# Designing a minibinder against GrlR

The target is GrlR, a T3SS negative regulator from Burkholderiaceae.

Target sequence: MAKDGFYKVDFGALIQGAGGIVVIEGGKIRGGDDQYLYSGTASTQGNSISAELRVAAYAATAESVFGTRGGAFNLVLQGDLVGDGFVVTGKSPTGAGPDIVVRATRIAELTL

Starting binder: SAWFDSLSPDQQRMVELLREIGEAEDPKEKERKMEELFQVIMKLAKKKGLDLDEKELKAMIDKAAKGDPFMDFLMGILVRKLLAN

The two are predicted to dock like this:
């Protein structure tokens, strides 16, 4: 199991870019940023980590790139634990386009 | 607006193209604007020292313009990065 805690996450594909905060508790992932919510699960075996994540737009002011509303999609992510955090990658749901990379750093215990 | 006026000319053009592509109904006009958007993004990325894969960027623009929510998510990350000063 990934350690319970608050994580700072950074998403990227062509570039490493914007990110958000997630909580991991008992392998359940919950979080978001100023435009998207994240929910899912993570599991570990040895130093490997895998995750399934649902990403969904929630903000009314999340003007999509072309004026369309942002949608929702699933990610299957695989990678390795790094210190108290992790680095995982995944392909788009359709298998086309750039891979996504997620870098996570554990920044706090759940009890602040 | 004050925010838009604070952007560089290339950043302003990127914002305009995003709206124009979303509003375009003529497929040939939409395609021309998407090619211009590609060129503007490459120019902005070069100024920030970013080395973008051209084939992947073109695929991302095309799919996001067709409503792919994953590609729209990725495009949002890129656009916000290119608008940051």
């Amino acid at each position: 199991m990934a350690k319970d805690g608050f994580y700072k996450v950074d998403f990227g594909a062509l570039i490493q870019g914007a990110g958000g905060i997630v909580v991991i508790e008992g392998g359940k992932i919950r979080g978001g940023d100023d435009q998207y919510l994240y929910s899912g699960t993570a599991s570990t075996q040895g130093n490997s980590i895998s995750a399934e994540l649902r990403v969904a737009a929630y903000a009314a002011t999340a003007e999509s790139v072309f004026g369309t509303r942002g949608g929702a999609f699933n990610l299957v992510l695989q990678g390795d634990l790094v210190g108290d955090g992790f680095v995982v990658t995944g392909k788009s749901p359709t298998g086309a386009g750039p891979d996504i990379v997620v870098r996570a750093t554990r920044i706090a215990e759940l009890t602040l | 607006s004050a925010w838009f006026d604070s952007l560089s000319p290339d950043q302003q053009r990127m914002v305009e193209l995003l709206r124009e592509i979303g509003e375009a109904e003529d497929p040939k006009e939409k395609e021309r604007k998407m090619e211009e958007l590609f060129q503007v993004i490459m120019k902005l990325a070069k100024k920030k020292g970013l080395d973008l894969d051209e084939k992947e960027l073109k695929a991302m623009i095309d799919k996001a313009a067709k409503g792919d929510p994953f590609m729209d998510f990725l495009m949002g990350i890129l656009v916000r990065k290119l608008l940051a000063n």

Every structure and outcome here is computed, and none rests on a binding measurement.

## Helix 5 and its neighbours

The first candidate carries G22S, M75L and I77R. In the binder, Gly22 grazes target Phe66, Met75 meets target Val65, and Ile77 lies against target Phe11 and Gly17. What do these mutations do to predicted binding?

Result: Very little, so the starting design stays. Ser22 and Leu75 reach target Phe66, and Arg77 forms salt bridges with target Asp33 and Asp34. Lost contacts at binder Pro69 and Phe73 may offset these gains.

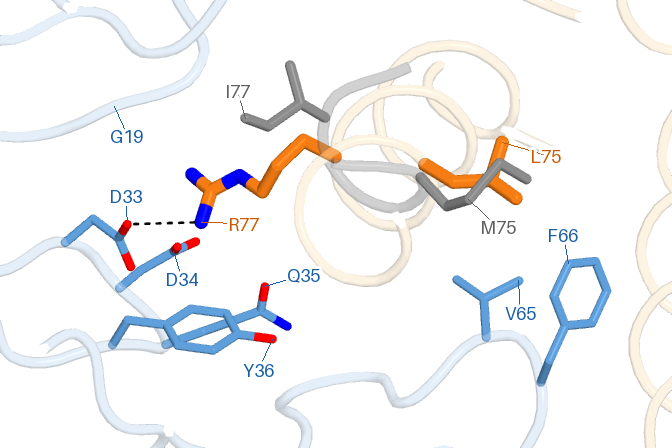
I77R and M75L near target Asp33, Asp34, Val65 and Phe66, with old side chains gray, new ones orange and target residues blue. Here and below, any dashes link polar atoms that lie close in one sampled model; only those that persist from model to model count as bonds in the text.

Next come P69M and R80Q. Binder Pro69 rests on target Gly71 and Ala72, while Arg80 brushes target Ala18 and Gln35. Does this pair hurt predicted binding?

Result: Yes, and it is dropped. No reliable pose emerges, so contacts cannot explain the loss.

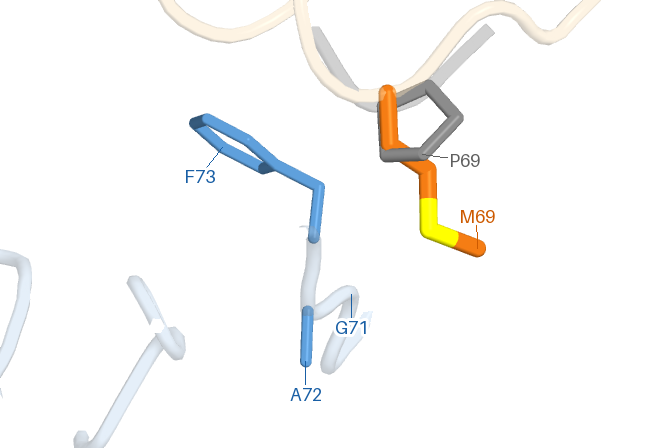
P69M beside target Gly71, Ala72 and Phe73.

Now take E56M, F70I and M71F. Binder Glu56 touches target Leu14 and Pro98, and Met71 touches target Gly97 and Pro98. Phe70 sits among target Phe73, Leu75, Ser92, Pro93 and Ile100. Is this candidate predicted to be tighter or looser?

Result: Neither, and it is set aside. Met56 keeps the same partners, Ile70 loses target Ser92, and Phe71 loses target Gly97. These largely hydrophobic sites seem to tolerate other nonpolar shapes.

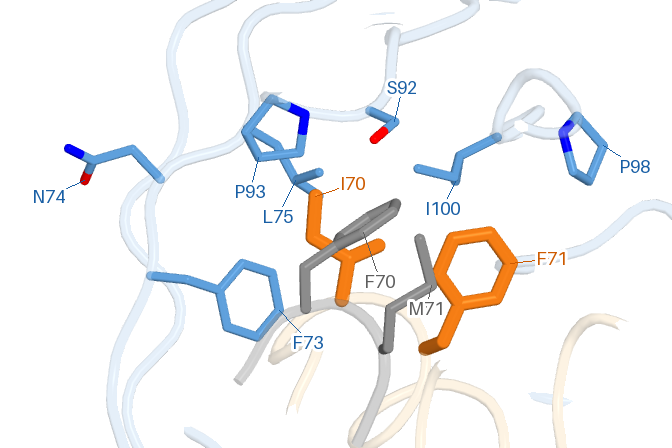
F70I and M71F with target Phe73, Leu75, Pro93, Pro98 and Ile100.

Consider F73L with R80Y. Binder Phe73 nestles among target Phe11, Tyr36, Val55, Phe73 and Ile100, whereas Arg80 is peripheral. Does the modelled binder become less sticky?

Result: Yes, and the pair is discarded. The complex cannot be placed with confidence. Leucine may underfill this aromatic pocket, though R80Y could also contribute.

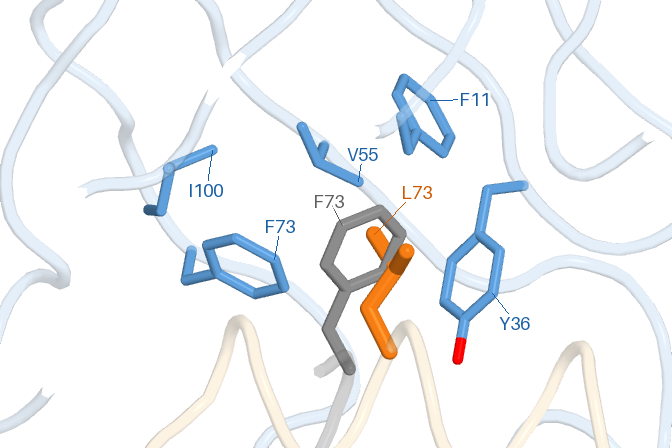
F73L among target Phe11, Tyr36, Val55, Phe73 and Ile100.

This candidate combines D53N, P69L and L78F. Binder Asp53 has no steady partner, Pro69 meets target Gly71 and Ala72, and Leu78 meets target Ile15. Does the predicted fit improve?

Result: No, it is about the same, and nothing is kept. Asn53 skims target Leu14, Phe78 adds that same leucine, and Leu69 turns to target Phe73. Proline is evidently not essential at 69.

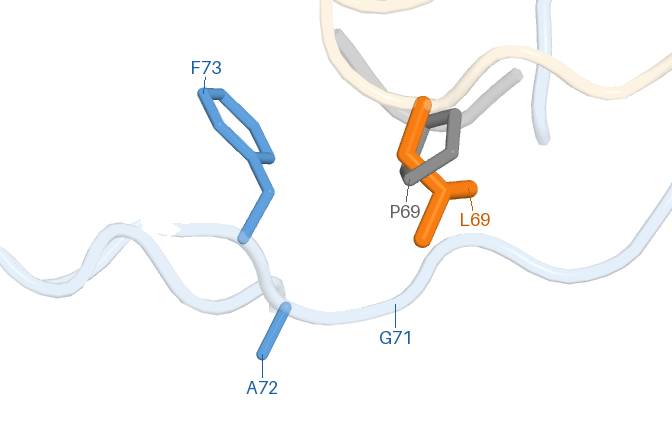
P69L near target Gly71, Ala72 and Phe73.

Take Q39R and A65Y. Binder Gln39 makes no lasting target contact, and Ala65 touches target Phe66. What happens to predicted binding?

Result: It hardly moves, so the starting design remains. Arg39 finds no partner. Tyr65 meets target Phe66 while binder Ala64 loses it, suggesting that the extra bulk merely redistributes contact.

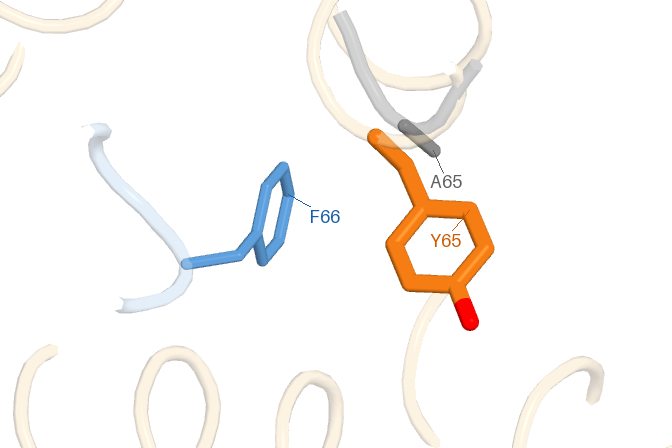
A65Y beside target Phe66.

## The pocket around binder position 70

Next are F70Y and I77N. Binder Phe70 occupies the pocket lined by target Phe73, Leu75, Ser92, Pro93 and Ile100, and Ile77 touches target Phe11 and Gly17. Is binding expected to suffer?

Result: No, it improves, making this the best design so far. Tyr70 keeps the ring's contacts and adds a hydrogen bond to the backbone of target Pro98. Asn77 only grazes target Phe11 and Ala18. Satisfying a backbone group without sacrificing packing plausibly explains the gain, although neither mutation is tested alone.

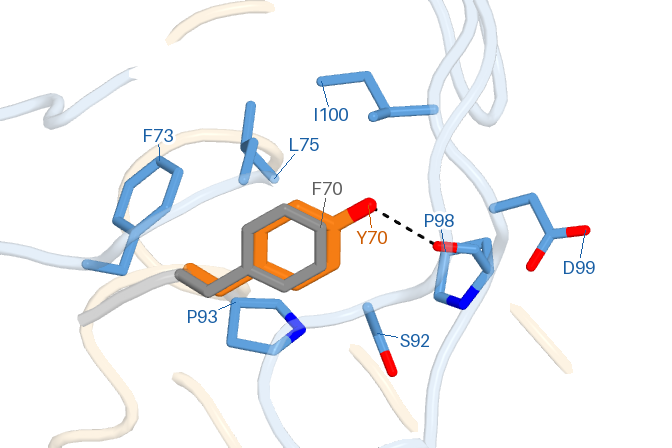
F70Y with target Phe73, Leu75, Ser92, Pro93, Pro98 and Ile100.

Now come A65L and Y70K. Binder Ala65 touches target Phe66, while Tyr70 supplies pocket packing and that hydrogen bond. Is the prediction tighter or looser than for the best design so far?

Result: Looser, so both are dropped. Leu65 retains target Phe66, but Lys70 keeps only target Phe73 and Leu75. A flexible, charged chain probably suits this mostly nonpolar pocket poorly.

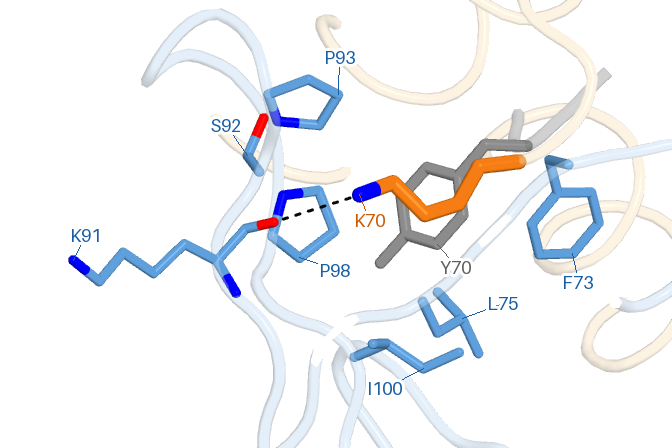
Y70K near target Phe73, Leu75, Pro93 and Pro98.

Consider Y70S and R80M. Binder Tyr70 fills the same pocket, and Arg80 brushes target Gln35. Does predicted stickiness fall?

Result: Yes, sharply, and the candidate is discarded. Ser70 touches only target Phe73 and Pro93, and Met80 has no steady partner. Serine has a hydroxyl but presumably lacks the bulk to fill the pocket and the length to reach the target backbone.

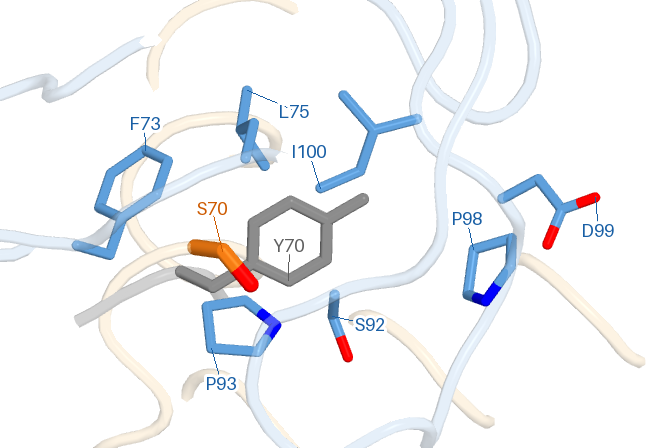
Y70S with target Phe73, Leu75, Pro93 and Pro98.

## The target's loops

This candidate pairs L52N with L74R. Binder Leu52 skims target Leu14 and Ile15, and Leu74 rests on target Ala13 and Pro98. Does modelled complementarity improve?

Result: No, it worsens, and neither is kept. The binder shifts, losing contacts with target Leu14 and Ile15. Asn52 meets target Phe66, while Arg74 hydrogen-bonds to target Thr68 but approaches the like-charged target Arg69. Polar replacements probably undermine the hold on the hydrophobic loop.

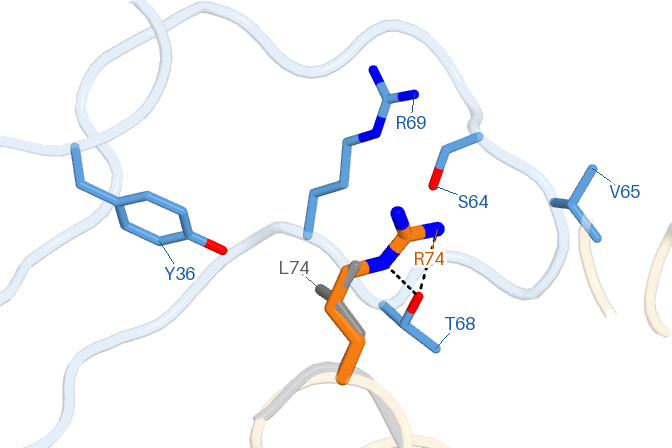
L74R near target Thr68 and Arg69, with the old binder laid onto the new pose.

Take L18W and L57E. Binder Leu18 touches target Val65 and Phe66, and Leu57 touches target Leu14. What follows for predicted affinity?

Result: Essentially no change, so the best design so far stands. In a shifted pose, Trp18 contacts target Phe66 and hydrogen-bonds to its backbone, while Glu57 loses target Leu14. Gains and losses may cancel.

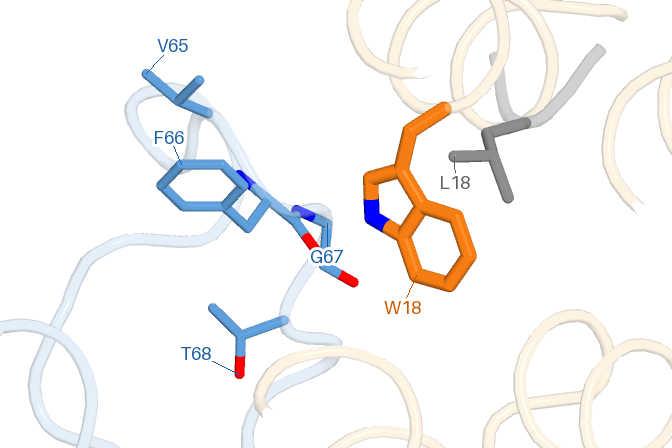
L18W beside target Val65 and Phe66.

Next are A59F and K63Q. Binder Ala59 has no steady partner, and Lys63 hydrogen-bonds to the backbone of target Ala96. Do they harm predicted binding?

Result: No, they help, and both carry forward. Phe59 covers target Ala96 and Gly97, while Gln63 gives up the hydrogen bond. A ring can lie close against such small residues, which may outweigh that loss.

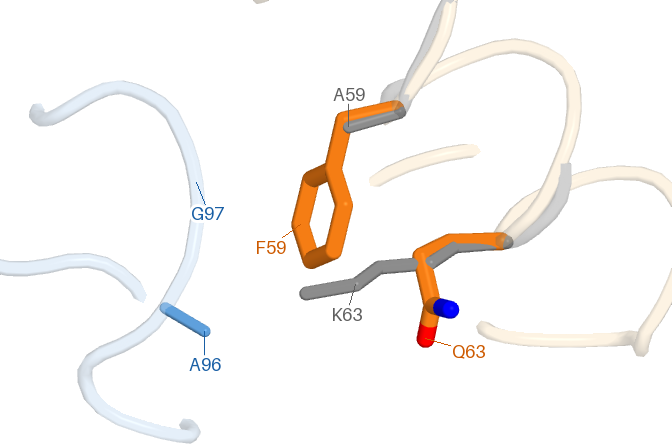
A59F and K63Q near target Ala96 and Gly97.

## Around target Tyr36 and Val65

Now consider A64L and D72N. Binder Ala64 touches target Phe66. Asp72 meets target Ser64 and hydrogen-bonds to target Tyr36 and the backbone of target Val65. Is the expected binding tighter or looser?

Result: Looser, and the pair is dropped. Leu64 reaches target Val65 and Phe66, but binder Leu37 loses Phe66, and Asn72 makes neither hydrogen bond. Crowding or uncompensated loss of those bonds could be responsible.

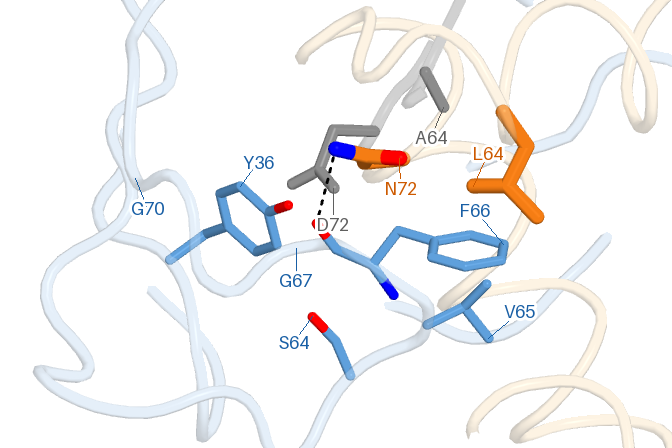
D72N and A64L with target Tyr36, Ser64, Val65 and Phe66.

This candidate combines E56I, D72N and G76F. Binder Glu56 touches target Leu14, Asp72 has its hydrogen bonds to target Tyr36 and Val65, and Gly76 grazes target Val65. Is the binder predicted to be less sticky?

Result: No, stickier, and it becomes the best design so far. Asn72 again makes only glancing contacts, but Ile56 spans target Leu14 and Pro98, and Phe76 lies against target Gln35 and Tyr36. Since D72N also appears in the weaker previous candidate, the added nonpolar packing is the likelier source of the gain.

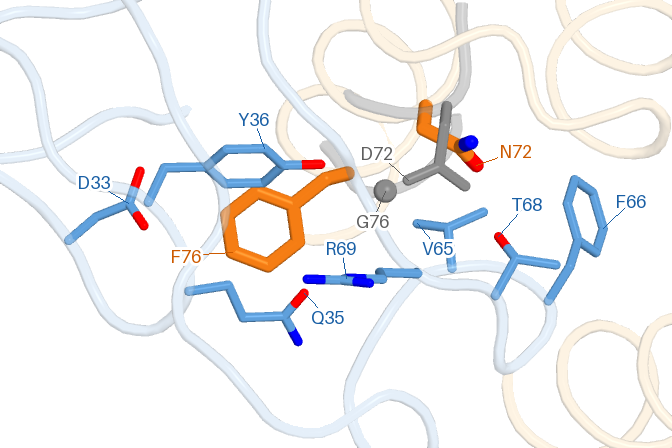
D72N and G76F with target Gln35, Tyr36, Val65 and Phe66.

## Helices 4 and 5 against the target

Take I56E and P69R. Binder Ile56 contacts target Leu14 and Pro98, and Pro69 contacts target Gly71. Do they improve the computed fit?

Result: No, binding worsens, and both are discarded. Glu56 loses target Pro98, while Arg69 keeps target Gly71 and hydrogen-bonds to the backbone of target Ala72. That bond apparently cannot repay the lost packing, though the arginine may carry its own cost.

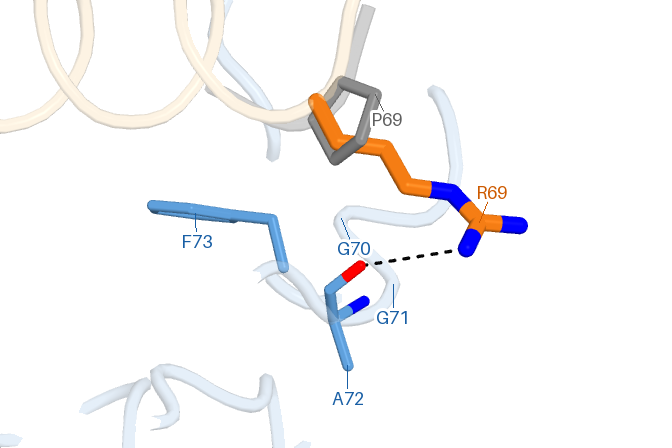
P69R beside target Gly71, Ala72 and Phe73.

Consider I61F and F73I. Binder Ile61 brushes target Phe66, while Phe73 sits among target Phe11, Tyr36, Tyr38, Val55, Phe73 and Ile100. What consequence is predicted for binding?

Result: It becomes far weaker, with no trustworthy pose, and neither is kept. As with F73L, removing the ring is the likely cause, but again a second mutation could share the blame.

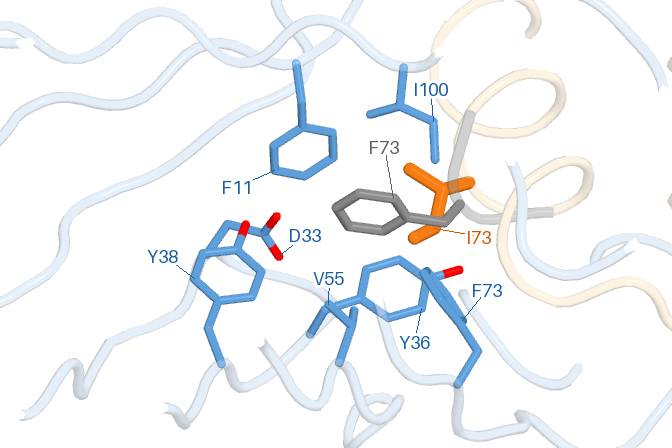
F73I among target Phe11, Tyr36, Tyr38, Val55, Phe73 and Ile100.

## What GrlR wants from a binder

The best design overall carries E56I, A59F, K63Q, F70Y, D72N, G76F and I77N. It is predicted to bind far better than the start, with a confidently modelled interface.

Final binder: SAWFDSLSPDQQRMVELLREIGEAEDPKEKERKMEELFQVIMKLAKKKGLDLDEKILKFMIDQAAKGDPYMNFLMFNLVRKLLAN

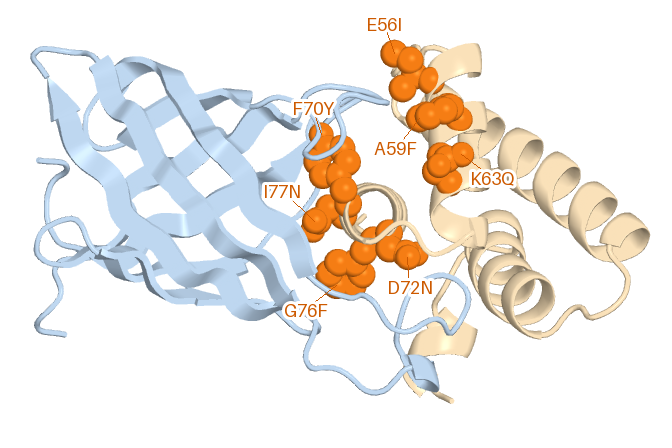
The final complex, with the target pale blue, the binder pale orange and side chains that differ from the start as orange spheres.

The predictions favor two aromatic anchors on helix 5: phenylalanine at 73, in the pocket around target Phe11 and Tyr36, and tyrosine at 70, which here hydrogen-bonds to the backbone of target Pro98 and Ile100.

Around them, the predictions favor nonpolar cover. Binder Ile56, Met60 and Leu74 lie along the target's Ala13–Leu14 stretch, Phe59 covers target Ala96 and Gly97, and Phe76 meets target Gln35 and Tyr36. Binder Leu18, Ile21, Leu37, Ala64 and Ala65 surround target Phe66, where larger side chains bring no predicted gain.

Because the mutations come in groups, individual credit remains an inference. On that basis, the predictions argue against small or charged residues at 70, aliphatic ones at 73, and polar replacements at 52 and 74. They also counsel caution at Arg80, since every candidate that changes it fares worse.